# Substitutions in a minibinder against a DUF4440 protein

The target is a DUF4440 domain-containing protein from Geodermatophilaceae: MSRSHVDALNATLTQALEKNDSGLLASIYSPDARLLPPGSDPATGQGIQAYWQSVMDMGVTGGRLETVSLEERDDLAVEEGRYEMQVGSEVVDEGKYVVVHRRQPDGDWKLAIDIWNSNQSPQTPPTG

We start from this 63-residue, three-helix binder: QEFSWELRLLIRIALARIRRMRKSGFSDEEIEREIRRFYDMAASKPNGEEAIRAFLRRLRRLR

Folding the sequences together gives this model.
Amino acid sequence: MSRSHVDALNATLTQALEKNDSGLLASIYSPDARLLPPGSDPATGQGIQAYWQSVMDMGVTGGRLETVSLEERDDLAVEEGRYEMQVGSEVVDEGKYVVVHRRQPDGDWKLAIDIWNSNQSPQTPPTG
Amino acid sequence: QEFSWELRLLIRIALARIRRMRKSGFSDEEIEREIRRFYDMAASKPNGEEAIRAFLRRLRRLR
Repeated sequence: MSRSHVDALNATLTQALEKNDSGLLASIYSPDARLLPPGSDPATGQGIQAYWQSVMDMGVTGGRLETVSLEERDDLAVEEGRYEMQVGSEVVDEGKYVVVHRRQPDGDWKLAIDIWNSNQSPQTPPTG
Repeated sequence: QEFSWELRLLIRIALARIRRMRKSGFSDEEIEREIRRFYDMAASKPNGEEAIRAFLRRLRRLR
């Protein structure tokens, strides 16, 4: 069993950031998906696209995703990875994520739960 | 008082954006317009005044 579907979804995510296309980004999530970003309540439904649009409006233009491990059984896959958020070539945030992928009735895979945690400590104020 | 992760991220994005604009030769007017955009985004959020002060301190270092 190959992780090609995970790689394709991750490529679409970074492509959507680069194209400033929150609709494309939202399309990789299942209809009942939950997005769990740092410092926010879970986003669902239309809130997922709205969240990613707000990230793009701030100025994020890209990202890098690196899968660390993947465990897949039948219609479910759990991915652990590392991420960077980018403005141009500059990294503005980095951290780690866990994503639950689920095969849909039509056979396509989608993100069902997407949680990430920045390596930046909320206890450490920004330094000048 | 600590800033939310969202405000911290906004500050980092703003600094990265302004740095790139300066390096790329954008005019002072273009850069000022972008600074105002980030200011307005920060001011609309809880604790935005503190975030604005942090942004301005960091911006002075970018010169």

The binder's first helix lies across a nonpolar patch formed by target M58, V60, V87 and V92. Around it are the target's acidic D57, E90 and D93, a loop carrying P38, and a proline-rich tail running from Q120 to G128. Every structure and outcome we discuss is computed, and none is measured in the lab. Each variant is made from the best design so far, the working design, and compared with it.

1. We begin with R37->H in the second helix, where arginine hydrogen-bonds to the backbone of target D57. The variant is predicted to bind more weakly, so we keep arginine. Histidine makes the same backbone bond, which leaves the loss unexplained by the contacts.

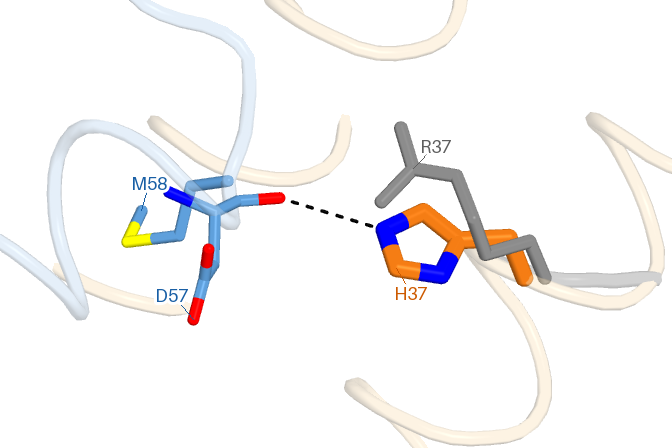
R37->H beside target D57 and M58, with the old side chain gray, the new one orange and target residues blue. Only one of the repeated predictions is pictured each time, with dashes for its possible hydrogen bonds; a bond that most other predictions lack is treated as absent in the text.

2. Next is L10->R + R37->H. Binder L10, in the first helix, rests on target M58, and R37 bonds to target D57. The prediction is about level, and neither substitution is kept. Arginine still reaches target M58, but histidine has no lasting contact, and binder W5, I13 and M41 each lose a partner. Since R37->H alone costs something, L10->R may compensate, though the contacts do not show how.

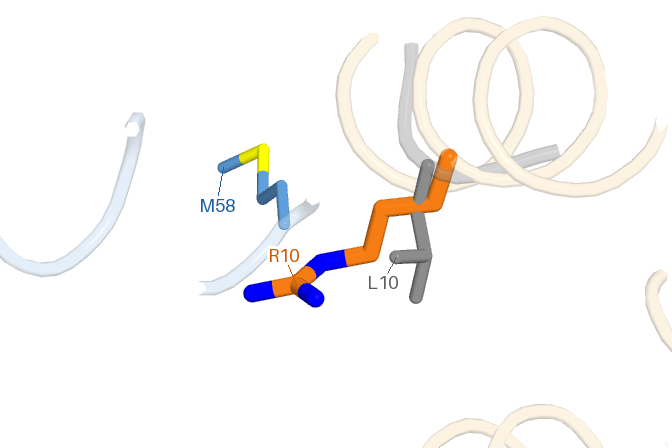
L10->R beside target M58.

3. In E2->K + L9->Y, we replace a glutamate near the binder's N-terminus that touches target Q123, and a first-helix leucine on target V92. This is a poorer predicted binder, and we set it aside. Lysine finds no stable partner. Tyrosine meets target D93 while binder W5 loses it, and binder R12 leaves target V92. The ring may crowd its neighbours, but either substitution could be responsible.

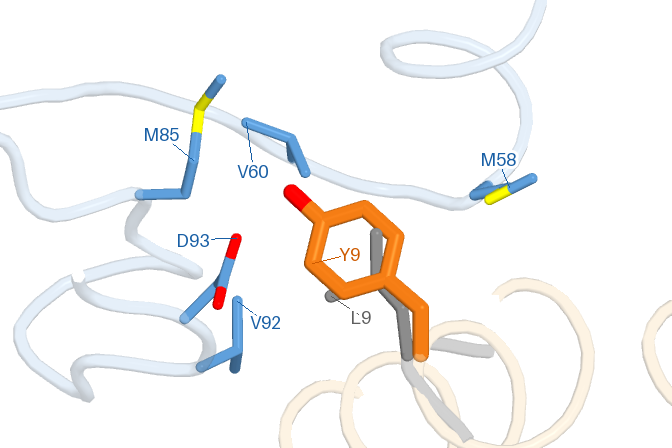
L9->Y among target M58, V60, M85, V92 and D93.

4. Now take I13->Q + R20->L, both in the first helix. Isoleucine sits among target M58, G59, V60, V87 and V92, while arginine only grazes target V87, G88 and S89. The variant comes out far behind in the prediction and is dropped. It has no reliable modelled placement, so we cannot read new contacts. A polar amide in a nonpolar patch is a plausible cause, although the pair does not isolate it.

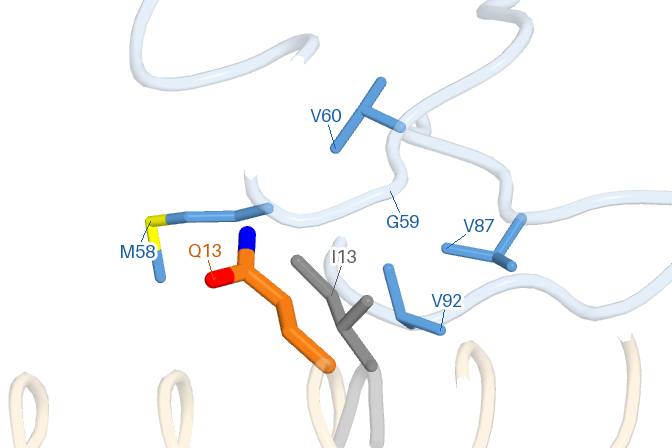
I13->Q with target M58, G59, V60, V87 and V92.

5. Q1->S + R20->Q changes the binder's first residue, which has no regular partner, and that same loosely placed arginine. The variant is predicted to bind more tightly and becomes the working design. The new glutamine lies against target V87 and hydrogen-bonds to its backbone, serine brushes target T124, and binder L9 gains target M58. An amide suits an exposed backbone edge, so position 20 is the likelier contributor, though we cannot separate the two.

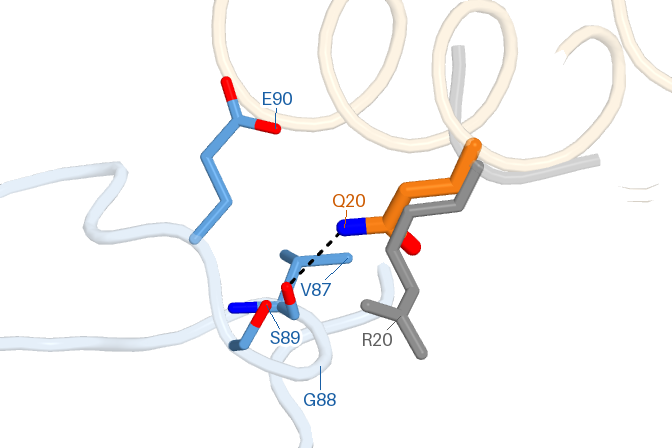
R20->Q beside target V87, G88, S89 and E90.

6. R58->K alters a third-helix residue that has no persistent contact with the target here. Predicted binding is essentially unchanged, and arginine stays. Lysine finds no partner either, and keeping the same charge outside the interface probably disturbs little.

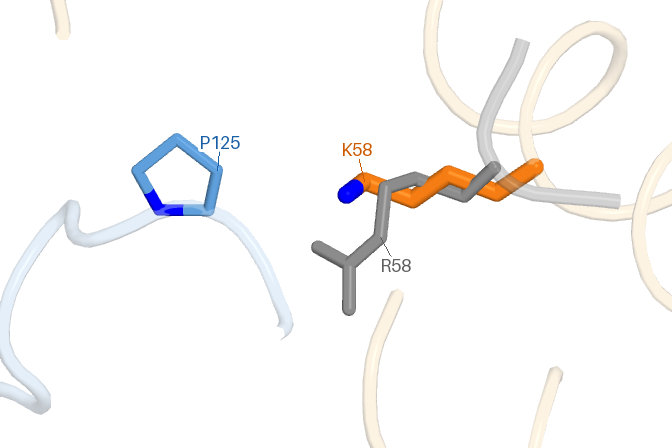
R58->K near target P125.

7. With R8->Q, we replace a first-helix arginine that bonds to the backbone of target S121 and leans on target P122. The two designs are roughly tied in the prediction, so we retain arginine. Glutamine keeps target P122 and reaches target Q123, bonding to that backbone instead. One hold on the tail seems to stand in for another.

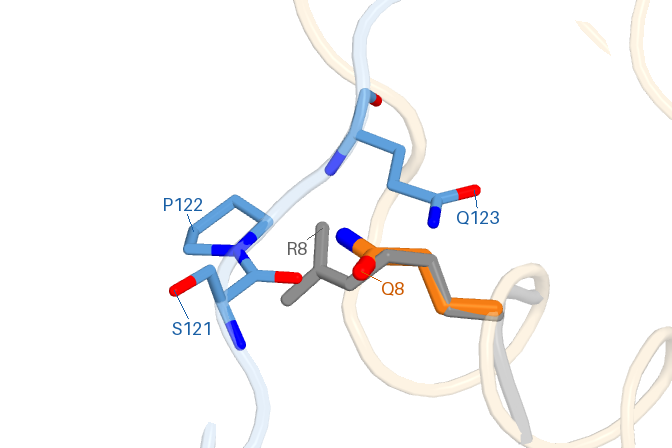
R8->Q alongside target S121, P122 and Q123.

8. W5->Y concerns the tryptophan early in the first helix, nestled against target P38, M85, D93 and S118. This is a better predicted binder, and we carry it forward. Tyrosine keeps target P38, D93 and S118 and adds hydrogen bonds to target D93 and W116. Binder L9 now meets target M85, and binder R12 bonds to target Q120 and touches target P126. With a single substitution we can assign the credit: the pocket apparently suits a ring tipped with a hydroxyl that can pair with its polar groups.

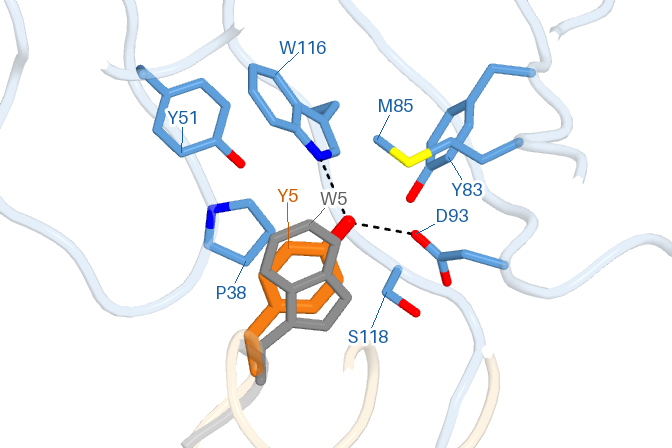
W5->Y among target P38, M85, D93, W116 and S118.

9. Consider E2->N + E6->P. Binder E2 lies against target P122 and Q123, and E6, in the first helix, skims target M58. The variant comes out behind in the prediction and is not kept. Asparagine has no settled contact, and proline meets target G39. Binder L9 loses target M58, and binder R12 and R58 lose contacts with target P126. Proline lacks a backbone NH and may shift the start of the helix, but the lost tail contacts could matter too.

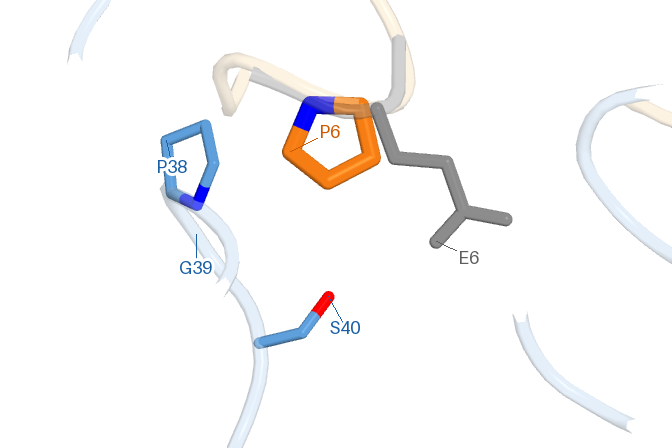
E6->P near target P38, G39 and S40.

10. L10->Y + I13->L changes the leucine on target M58 and the isoleucine in the middle of the nonpolar patch. The variant is predicted to bind far more weakly, and the working design stands. The modelled arrangement is too uncertain to interpret. Both new side chains are largely nonpolar, so bulk or shape may be the difficulty, at either position.

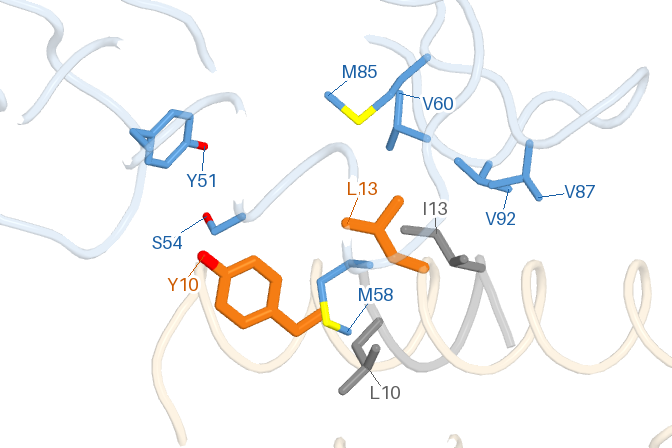
L10->Y + I13->L with target Y51, M58, V60, M85, V87 and V92.

11. Further along the first helix we have A16->K + R19->K. Alanine sits against target V87 and E90, and arginine forms a salt bridge with that glutamate. The result is a poorer predicted binder, which we leave behind. Binder K16 takes over the salt bridge and touches target V92 and G128, while K19 only just reaches target G128. Binder I13 loses target G59 and V60, and binder Q20 loses its backbone bond. A long side chain at position 16 may push the helix off its seat.

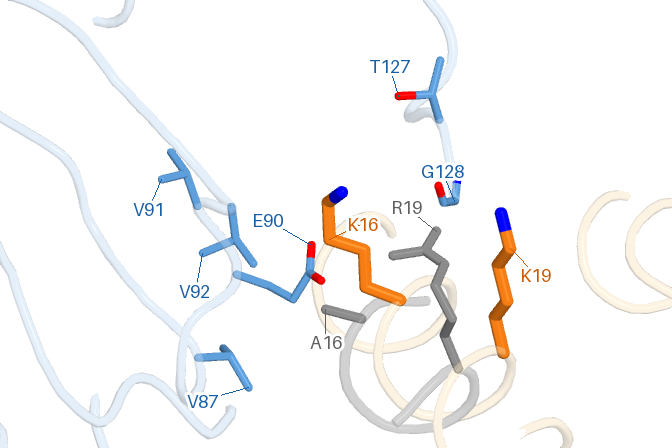
A16->K + R19->K near target V87, E90, V92 and G128.

12. Q20->E + M41->R replaces the glutamine bonded to target V87 and a second-helix methionine resting on target M58. The variant is predicted to bind more weakly and is discarded. Arginine keeps target M58 and bonds to the backbone of target D57, but glutamate merely grazes target V87 and S89. Binder R12 and R58 also lose contacts. A charged glutamate cannot donate a hydrogen bond as glutamine can, which may explain part of the loss.

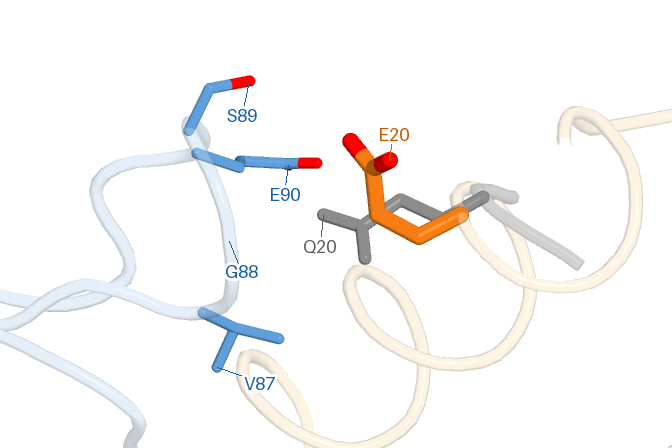
Q20->E beside target V87, G88, S89 and E90.

13. In E2->S + M41->W, the original glutamate touches target P122 and Q123, and the methionine touches target M58. The pair falls behind in the prediction, so neither is retained. Tryptophan covers target D57 and M58, while serine hardly reaches target Q123. Binder L9 loses target M58, and binder R58 lets go of target P126 and T127. Crowding at the patch or a looser tail could each contribute.

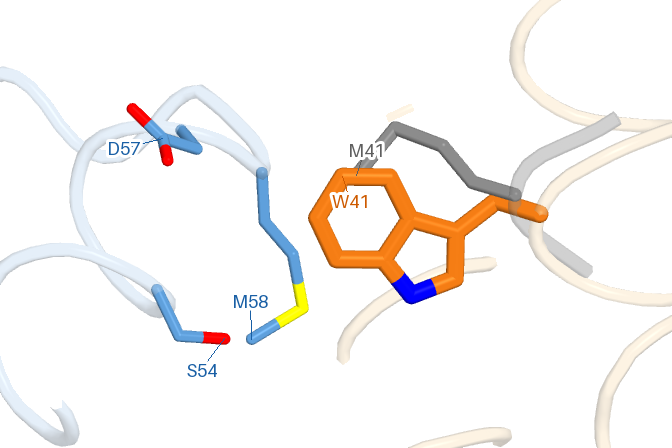
M41->W beside target S54, D57 and M58.

14. R8->H + R12->W changes two first-helix arginines. The first lies on target S121 and P122, and the second touches target V92, Q120 and P126, bonding to Q120 and the V92 backbone. This is a poorer predicted binder, and both arginines stay. Histidine keeps only target P122. Tryptophan preserves most of the old contacts but not the backbone bond. Although binder L9 gains target D93, binder R58 loses target T127. Flexible hydrogen-bond donors may fit this edge better than rigid rings.

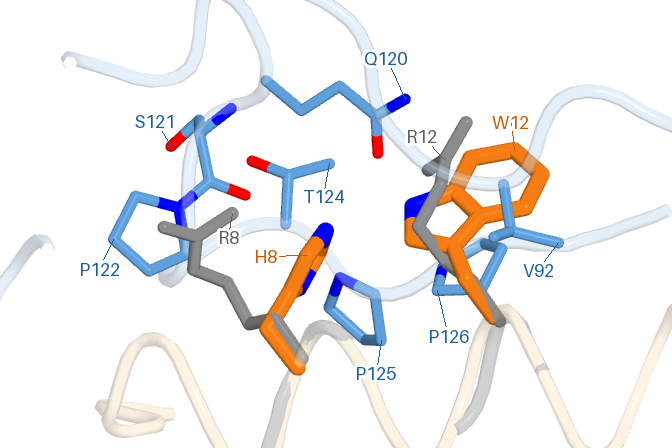
R8->H + R12->W with target V92, Q120, S121, P122 and P126.

15. I13->L + R37->A replaces the isoleucine in the nonpolar patch and the arginine bonded to target D57. The variant comes out far behind in the prediction and is rejected. Leucine keeps the old partners except target G59, and alanine makes no lasting contact. Binder L9 loses target M85, binder R12 its bond to target Q120, and binder A16 its contact with target V87. Leucine's different branching may displace the helix, compounding the lost bond at position 37.

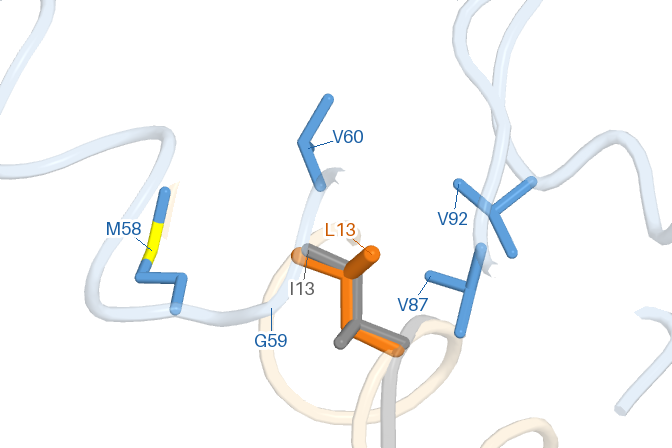
I13->L among target M58, G59, V60, V87 and V92.

16. I13->A + A54->L changes that same isoleucine, along with a third-helix alanine that has no regular target partner. The variant is predicted to bind more tightly and becomes the working design. Binder A13 touches only target M58, L54 reaches target P126, and E6 settles against target M58. Isoleucine's broad contacts are therefore dispensable in this combination. A small residue may let the helix sit comfortably, or leucine on the tail's proline may outweigh a loss at position 13.

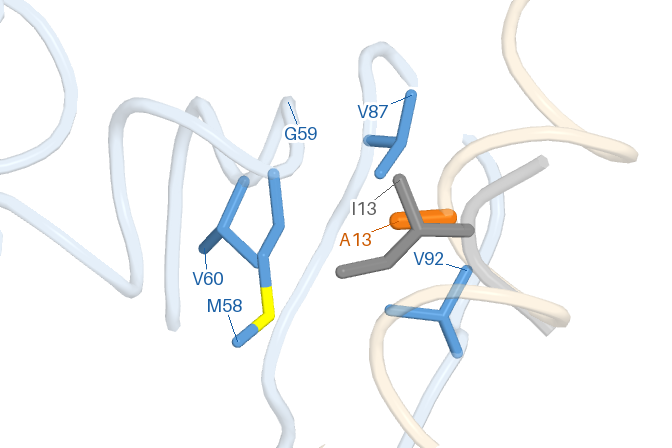
I13->A among target M58, G59, V60, V87 and V92.

17. In R8->Y + A16->E, the original arginine bonds to the backbone of target S121 and touches target P122, and the alanine lies against target V87 and E90. This is a much poorer predicted binder, and we do not keep it. Tyrosine retains target P122 without the backbone bond. Glutamate touches target V87, E90 and V92, placing its negative charge beside that of E90, and binder R19 loses its salt bridge. Repulsion is a likely cause, though tyrosine may share the blame.

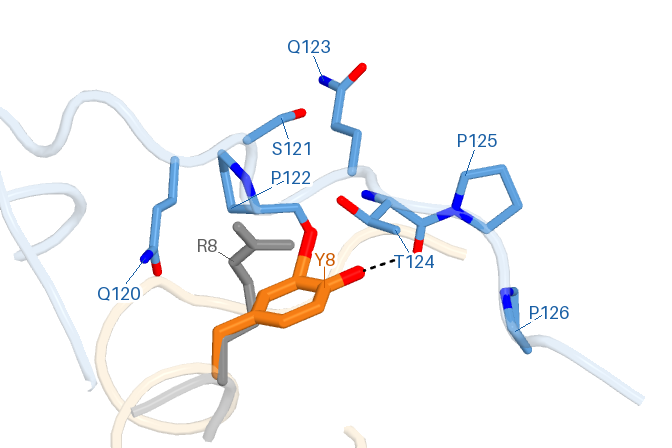
R8->Y along the target tail from Q120 to P126.

The best design overall is variant 16, carrying Q1->S + W5->Y + I13->A + R20->Q + A54->L. It is predicted to bind far more tightly than the start, with a confidently modelled interface.

Here is its sequence: SEFSYELRLLIRAALARIRQMRKSGFSDEEIEREIRRFYDMAASKPNGEEAIRLFLRRLRRLR

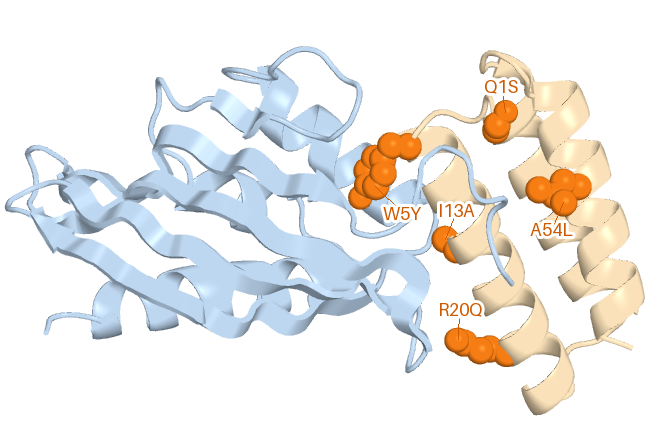
The whole final complex, with the target pale blue, the binder pale orange and side chains that differ from the start as orange spheres.

So what does this target want? The predictions favor a helix with a compact nonpolar face and polar contacts around it. The clearest preference is tyrosine at binder position 5, bonding to target D93 and W116. In the best design, binder L9, L10, A13 and M41 gather around target M58, with L9 also reaching target M85, and binder A16 lies close against target V87.

At the rim, the predictions favor binder R19 opposite target E90, and hydrogen-bonding side chains elsewhere: glutamine at position 20 for the target V87 backbone, arginine at 37 for the target D57 backbone, arginine at 12 for target Q120, and arginine or glutamine at 8 for the tail. Binder L54 offers target P126 a nonpolar surface.

What to avoid is less certain, because nearly all the losses come from paired substitutions. On the binder, the predictions argue most strongly against glutamine or leucine at position 13 and an acid at 16. They also discourage lysine at 16, glutamate at 20, proline at 6, rings at 8, 9, 10 or 12, and replacing E2 or M41.